# Editing a minibinder against a dolichyl-phosphate beta-glucosyltransferase

The target is a dolichyl-phosphate beta-glucosyltransferase from Candidatus Uhrbacteria, possibly a single domain of the protein.

Target sequence: MDLSIIIPAYNEEALIERSVQETLRFFSSQPLLWELIVVNDGSTDATGKILEVLRQRDARVRVITFPKNRGKGAAVREGFQQSAGDYLLFFDADLSTPLAEFPAFWSQRDAHTVLIASRVSSGAAILRHQRYIKEWAGRASNVLVRAATSLPFRDTQCGFKLFPRSFRTLLPHTAIDRAAFDIEWLLCARRNGLTIQELPVRWTNRPESRFGMASYLRTLGELAAIFRRDRRGAYRIRSRSSYA

Starting minibinder, 66 residues: MSREERMELYYRLFMRTVRIVLEASGAGDGDDYGEGRDDDDSNDPDFRLALRYFAEFIRFVIYYDD

Predicted starting complex, target first:
């Protein structure tokens, strides 16, 4: 198994069928052995029913269903833990990073490198309108994320990432289940000797992002937990076994 | 109180305040998938308190000397 593809899904009834079919079509044209794992993160709409039909139609589609929503980070973690590929790719169900970008990732794959999509700014940045006070907390968080990962917070949030199989051994030490999980994973990878490399992609962004104050605080809480865990050495795993 | 103990104190205060806000208003299950609703709670005293504790926590995480 060359590649495992993980798609986390929550309440995506409007697009999940097309996204899975497009994924199957695209990767069937690639000269590699692959599997597709869709993690249904406790959807309350028709997503689960649609995924069951797709699974019955194509044996390469595997579906993991949570009884209730656990968060995107939990969904991707479960998909990675169940995967068999030498490389592990996850991306968003809305295909906001076009699948045509994949060959560049595959050609640059390395057993010690995490590849992440980086938005190519063509003179227009996607700016989220936020209240002034949220902006201040966002700047403070960005300083810490840059110090920990060498990447701006914004770049860590791209939903198209390729991991080497060795990253799976680090997953039991990750704890973040929701929006900040990307940051935890990249930090954990870096603390264990993996290189983080960005690849520029053309980004088709359609949806208006909405980020309520409660969700903002939840994300800051996750970041605080990451930084506290890192300060306490929770992400330095490879040299924990000192058997004297 | 050591720097590490103060960091832990502000971490606990921050996380407790976050929990209070989340219990009162709730973050949506789809927010980490980009489906949340934007609401303006900038005047919420619990939200402002949480940000104050976060600022104190961050200060100790980056080893800023007082």
């Amino acid at each position: 198994m060359d590649l495992s593809i993980i798609i986390p899904a929550y309440n995506e009834e409007a697009l999940i069928e097309r996204s899975v079919q497009e994924t199957l079509r695209f990767f069937s044209s690639q000269p590699l052995l692959w599997e597709l794992i869709v993690v249904n993160d406790g959807s309350t709409d028709a997503t689960g029913k649609i995924l069951e039909v797709l699974r019955q139609r194509d044996a390469r589609v595997r579906v993991i269903t949570f009884p209730k929503n656990r968060g995107k980070g939990a969904a991707v973690r479960e998909g990675f833990q169940q995967s068999a590929g030498d490389y592990l790719l996850f991306f968003d169900a809305d295909l906001s990073t076009p699948l045509a970008e994949f060959p560049a990732f595959w050609s640059q794959r390395d057993a010690h490198t995490v590849l992440i999509a980086s938005r190519v700014s063509s003179g227009a940045a996607i700016l989220r309108h936020q209240r002034y006070i949220k902006e201040w907390a966002g700047r403070a968080s960005n300083v810490l994320v840059r110090a920990a990962t060498s990447l701006p917070f914004r770049d860590t949030q791209c939903g198209f990432k390729l991991f080497p199989r060795s990253f799976r051994t680090l997953l039991p030490h990750t704890a973040i289940d929701r929006a900040a999980f990307d940051i935890e994973w990249l930090l954990c990878a870096r603390r264990n000797g993996l290189t983080i490399q960005e690849l520029p992609v053309r980004w088709t962004n359609r949806p208006e992002s909405r980020f309520g104050m409660a969700s903002y605080l939840r994300t800051l809480g996750e970041l605080a937990a990451i930084f506290r865990r890192d300060r306490r050495g929770a992400y330095r795993i490879r040299s924990r076994s000192s058997y004297a | 109180m050591s720097r590490e103990e103060r960091m832990e104190l502000y971490y606990r205060l921050f996380m407790r305040t976050v929990r209070i806000v989340l219990e009162a208003s709730g973050a949506g299950d789809g927010d980490d998938y980009g489906e949340g609703r934007d609401d303006d709670d900038s005047n919420d005293p619990d939200f402002r308190l949480a940000l104050r504790y976060f600022a104190e926590f961050i200060r100790f995480v980056i080893y800023y000397d007082d």

The site comprises a helical face, running from target M213 to R232, and a neighboring pocket lined by target Y10, D41, K72 and R178. The binder's two helices lie against the face, while the acidic loop between them enters the pocket. All structures and outcomes here are computed, and none rests on measurement. Each round modifies the working design, the best so far, and every edit names a binder residue.

## 1. E8S+G36E+F54N+F57W

The predicted effect of E8S+G36E+F54N+F57W is strongly unfavorable, and the edits are dropped. Binder E8 originally forms salt bridges with target R228 and R232, while F54 rests on target L220 and F57 on A224, F227 and R228. Loop residue G36 only grazes the target. The variant cannot be placed reliably, but losing a charge partner and putting polar asparagine against leucine are plausible costs.

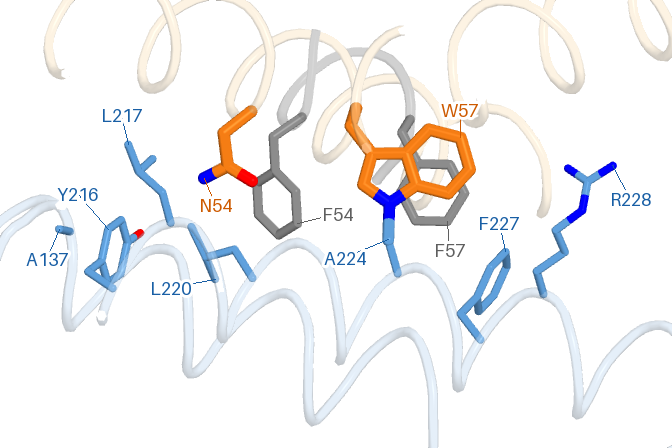
F54N and F57W near target L220, A224, F227 and R228, with old side chains gray, new ones orange and target residues blue. Each close-up shows one of several predicted models, with close polar atoms joined by dashes; a bond that most other predictions lack is treated as absent in the text.

## 2. Y11R+D32H

Bearing Y11R+D32H, the binder is predicted to bind far less strongly, so the starting design stays. Binder Y11 covers target A224, A225 and R228; D32 pairs with target R178 and hydrogen-bonds to the K72 backbone. No dependable model emerges. Arginine near R228 and the loss of an acid beside R178 would each suit this basic surface poorly.

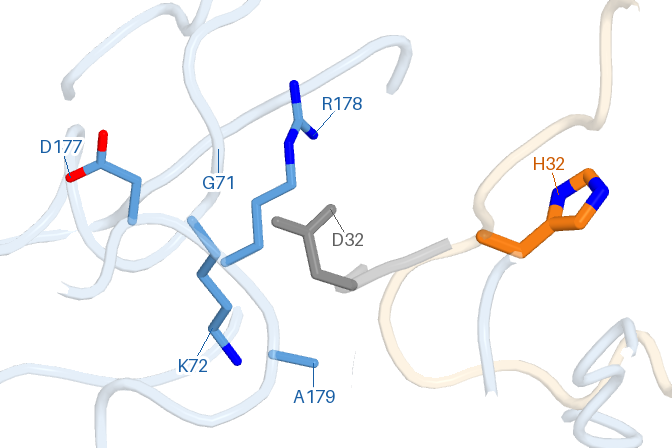
D32H, overlaid on the earlier pose, near target K72, R178 and A179.

## 3. R6L+A27V+D41Y+V61L

With R6L+A27V+D41Y+V61L, predicted binding improves, and this becomes the working design. Binder D41 scarcely reaches target M213, whereas tyrosine lies against M213 and A214. V27 keeps alanine's contact with target A214 and S215 but not R218. L61 retains target F227 and exchanges L144 for R231, while position 6 stays clear of the target. Target R231 also switches its salt bridge from binder E4 to D65. Better nonpolar coverage may explain the gain, although no edit is isolated.

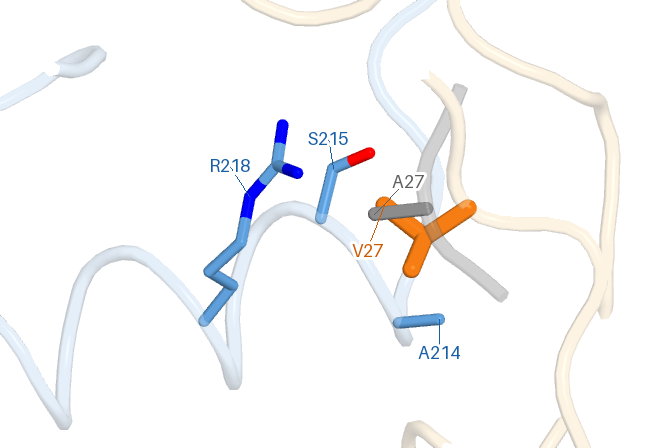
A27V beside target A214, S215 and R218.

## 4. V27G+S42D+F60M+L61V

For V27G+S42D+F60M+L61V, the computed verdict is strongly unfavorable, and none is kept. Without a side chain, binder position 27 leaves target A214 and S215, and the loop probably grows more flexible. V61 still meets target F227 and R231, position 60 remains unengaged, and position 42 stays marginal. Binder A50 also loses target L217. Glycine is a reasonable suspect, without proof.

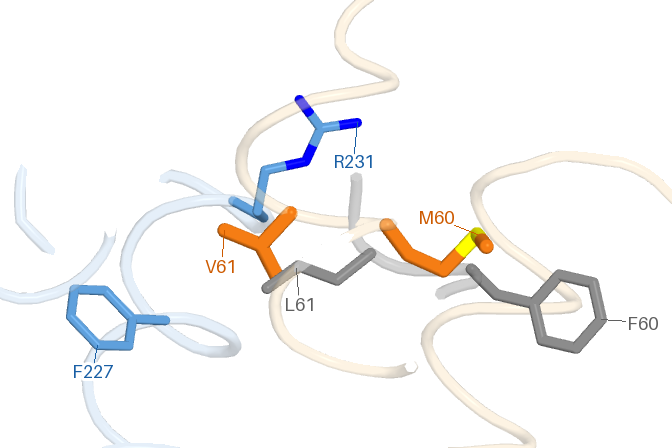
L61V and F60M near target F227 and R231.

## 5. D29N+Y64E

Where D29N+Y64E is made, predicted affinity falls, and the working design stands. Binder N29 still sits against target Y10 and N69, but the salt bridge to R178 becomes a hydrogen bond, typically a weaker attraction. E64 gives up tyrosine's contact with target R231, and binder D65 loses its bridge there. New bridges from binder E4 and D31 apparently fail to compensate.

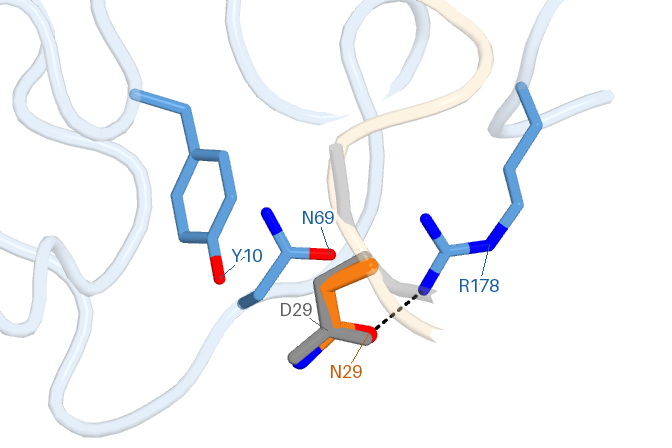
D29N with target Y10, N69 and R178.

## 6. Y33N+E35L

With Y33N+E35L in place, modelled binding is far weaker, and the pair is discarded. Binder Y33 nestles among target P8, A9, Y10, D41 and K72, hydrogen-bonding to that aspartate. The shorter asparagine holds none of these, the pose moves, and binder D29 loses target Y10, N69 and R178. Position 35 only brushes target R210 before and after, suggesting that the tyrosine anchors the loop.

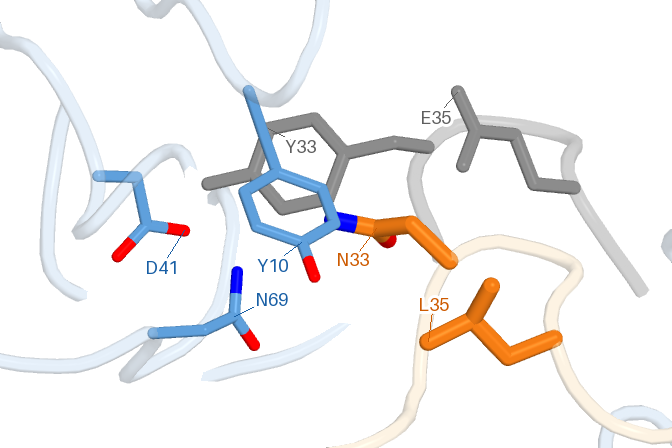
Y33N and E35L near target Y10, D41 and N69, with the old binder overlaid on the new pose.

## 7. E8D+V27F+G36H+F54V

E8D+V27F+G36H+F54V has a strongly unfavorable predicted effect and is not adopted. With no trustworthy placement, explanations are tentative. Aspartate shortens the binder's reach toward target R228 and R232, phenylalanine may crowd A214 and S215, and valine offers L220 and A224 less surface. Histidine may also disturb the backbone hydrogen bond between binder G36 and target R210.

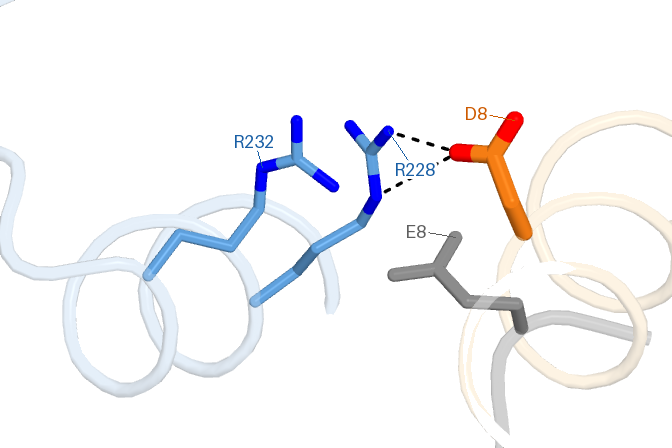
E8D beside target R228 and R232.

## 8. L22V+G34D+D40V+D65E

Carrying L22V+G34D+D40V+D65E, the binder is expected to hold the target much less strongly, and the edits are set aside. The pose changes: the smaller V22 keeps target R218 but loses A214, and E65 lacks aspartate's bridge to R231. V40 gains target M213 as binder Y41 loses it, perhaps merely an exchange. D34 remains peripheral near target S209, but may restrict a turn that glycine allows.

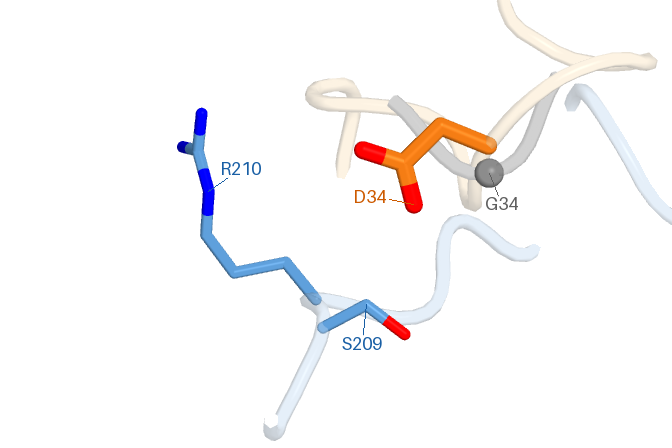
G34D near target S209 and R210.

## 9. F14Q+R37E+D38S+D39S

Under F14Q+R37E+D38S+D39S, predicted binding deteriorates sharply, leaving the working design unchanged. Binder F14 covers target L220, G221 and A224, a nonpolar patch ill suited to glutamine. D39 hydrogen-bonds to the target backbone at M213 and A214, R37 bonds backbone to backbone with target G212, and D38 skims R210. The variant's placement is uncertain, so helix and loop effects cannot be separated.

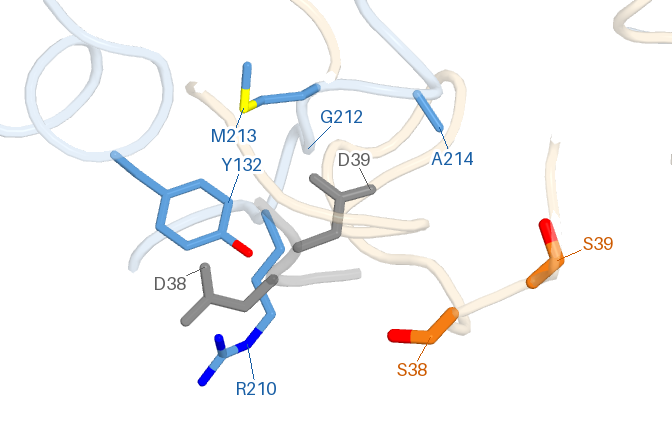
D38S and D39S, overlaid on the earlier pose, near target R210, G212, M213 and A214.

## 10. M15R+Y33L

The computed verdict on M15R+Y33L is strongly unfavorable, and neither edit survives. Binder M15 lies over target G221, where arginine would bring charge into a close nonpolar contact. Leucine at 33 is hydrophobic but lacks tyrosine's ring and its hydroxyl for target D41. No credible pose results; the outcome agrees with round 6, although M15R could also account for it.

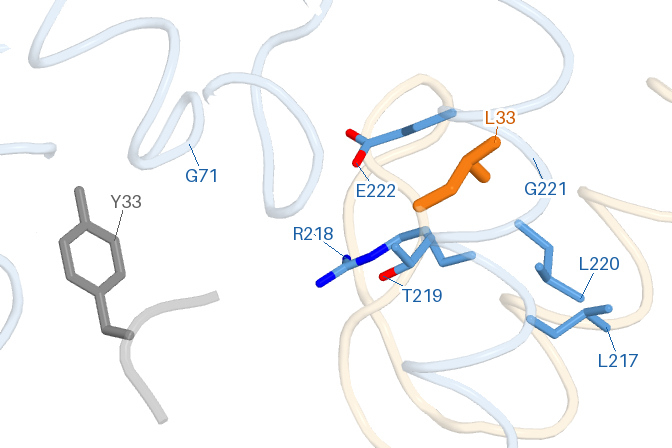
Y33L, overlaid on the earlier pose, with target G71 and L217 through E222.

## 11. F14S+D29N+E35G+D40S

Where F14S+D29N+E35G+D40S is introduced, predicted affinity drops steeply, and the set is rejected. The complex cannot be modelled with confidence. Serine would uncover the target's L220, G221 and A224 patch, and asparagine again removes a charge facing R178. Binder E35 and D40 have only glancing contacts to lose, so positions 14 and 29 seem likelier causes.

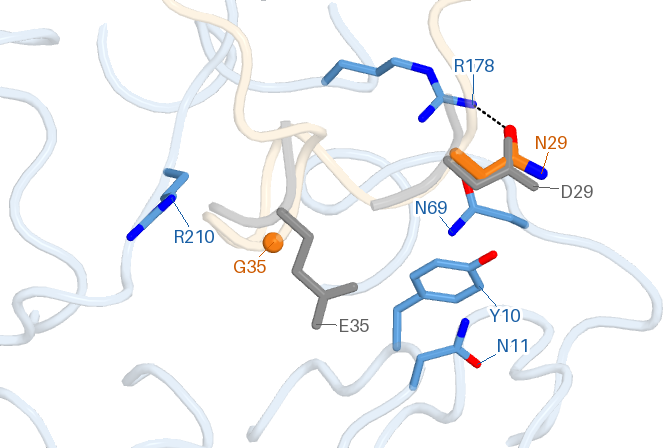
D29N and E35G near target Y10, N69, R178 and R210.

## 12. D32Q+D38M

With D32Q+D38M, modelled binding is much weaker, and the working design is retained. Neutral Q32 loses aspartate's hold on target K72, R178 and A179, and M38 replaces a marginal contact with nothing stable. Binder D29 also leaves target Y10 and N69, and D31 loses its hydrogen bond to S215. As in round 2, the acid at 32 appears important, here seemingly for seating its neighbors too.

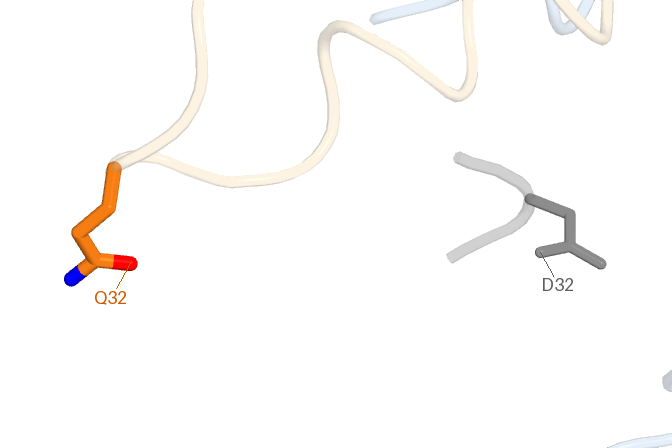
D32Q, with the old binder overlaid on the new pose and no target residue near enough to draw.

## 13. E35H+I62L

The predicted effect of E35H+I62L is favorable, and both edits join the working design. Binder E35 only brushes target R210, and in the starting model it lies near the like-charged E12. Histidine instead hydrogen-bonds to target E12 and the Y10 backbone while resting against Y10. L62 settles on target V143, R146 and A147, whereas isoleucine just grazes R231. Binder F14 gains target L217, though D65 loses its bridge. Either edit, or both, could supply the improvement.

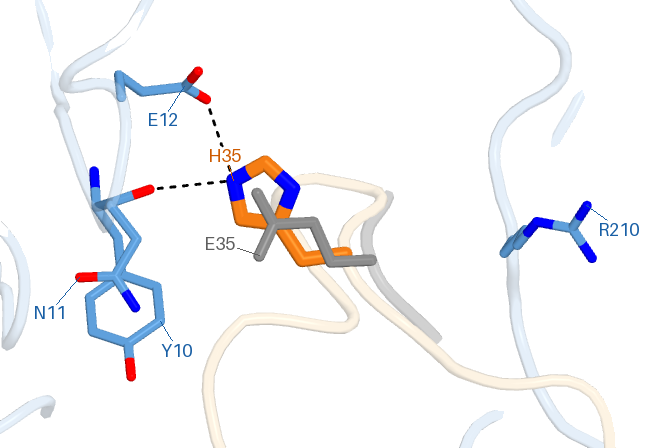
E35H among target Y10, N11, E12 and R210.

## 14. L61Y+Y63F

Bearing L61Y+Y63F, the binder has about the same predicted binding strength, so the edits are not carried forward. Binder Y61 keeps leucine's contacts with target F227 and R231 and adds A148, while position 63 stays off the interface. There seems to be room for a ring at 61, without evident benefit.

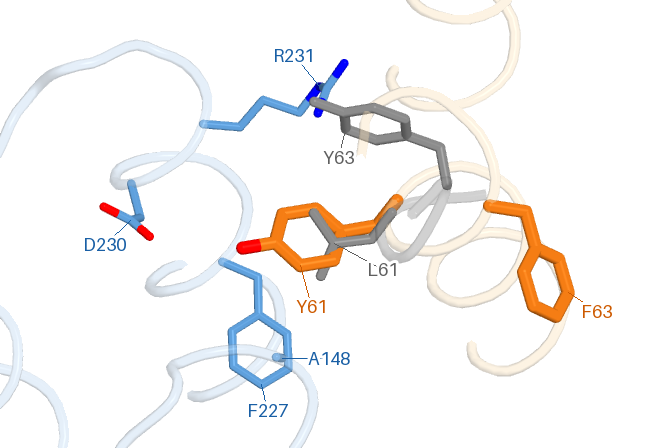
L61Y and Y63F near target A148, F227 and R231.

## 15. G34V+L51Y

With G34V+L51Y, predicted binding declines, and the working design stays. Binder L51 hardly meets the target, whereas tyrosine contacts target Y132, I133, W136, Y216 and L220 and hydrogen-bonds to Y216. V34 presses against target S209. However, the pose shifts: binder H35 trades its hydrogen bonds to target Y10 and E12 for contacts with W203 and S209, and F14 loses L217. The added bulk may displace interactions worth more than those it creates.

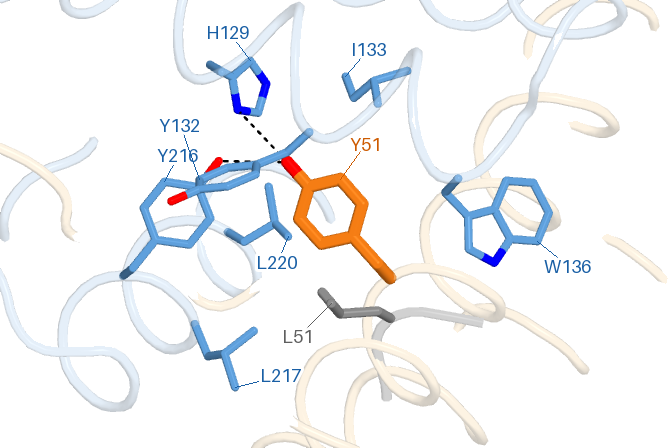
L51Y among target Y132, I133, W136, Y216 and L220.

## What the target wants from a binder

The best design carries R6L+A27V+D41Y+V61L+E35H+I62L. It is predicted to bind far better than the start, with a confidently modelled interface.

Final sequence: MSREELMELYYRLFMRTVRIVLEASGVGDGDDYGHGRDDDYSNDPDFRLALRYFAEFIRFLLYYDD

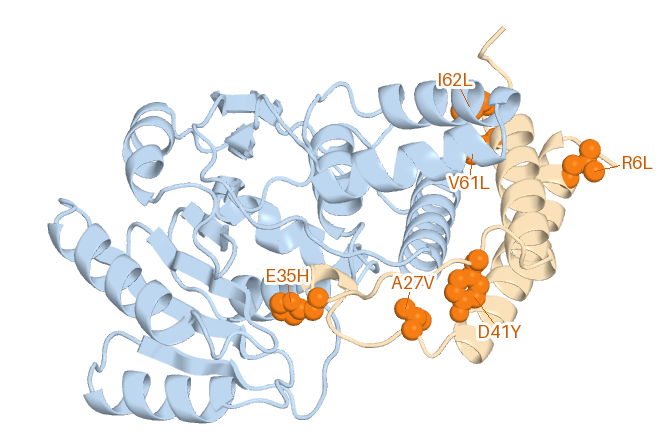
The final complex, with the target pale blue, the binder pale orange and side chains changed from the start as orange spheres.

Because edits always come in groups, preferences at single positions remain inferences. On the target's helical face, the predictions favor hydrophobic coverage: binder Y11, F14, M15, F54 and F57 along target L220 to F227, and L22, V27 and Y41 around A214. Leucine at binder 62 suits target V143 and A147, while 61 accepts leucine or tyrosine. Glutamate at binder 8 reaches target R228 and R232.

In the loop, the predictions favor tyrosine at binder 33 for the pocket, aspartates at 29 and 32 for target R178, and aspartate at 39 for the backbone of M213 and A214. Histidine at 35 complements target Y10 and E12.

They disfavor neutralizing those acids, replacing Y33, and placing polar or small residues on the hydrophobic face. The glycines at binder 34 and 36 are best retained, as is leucine at 51, since extra contacts that come with a displaced loop bring no predicted gain.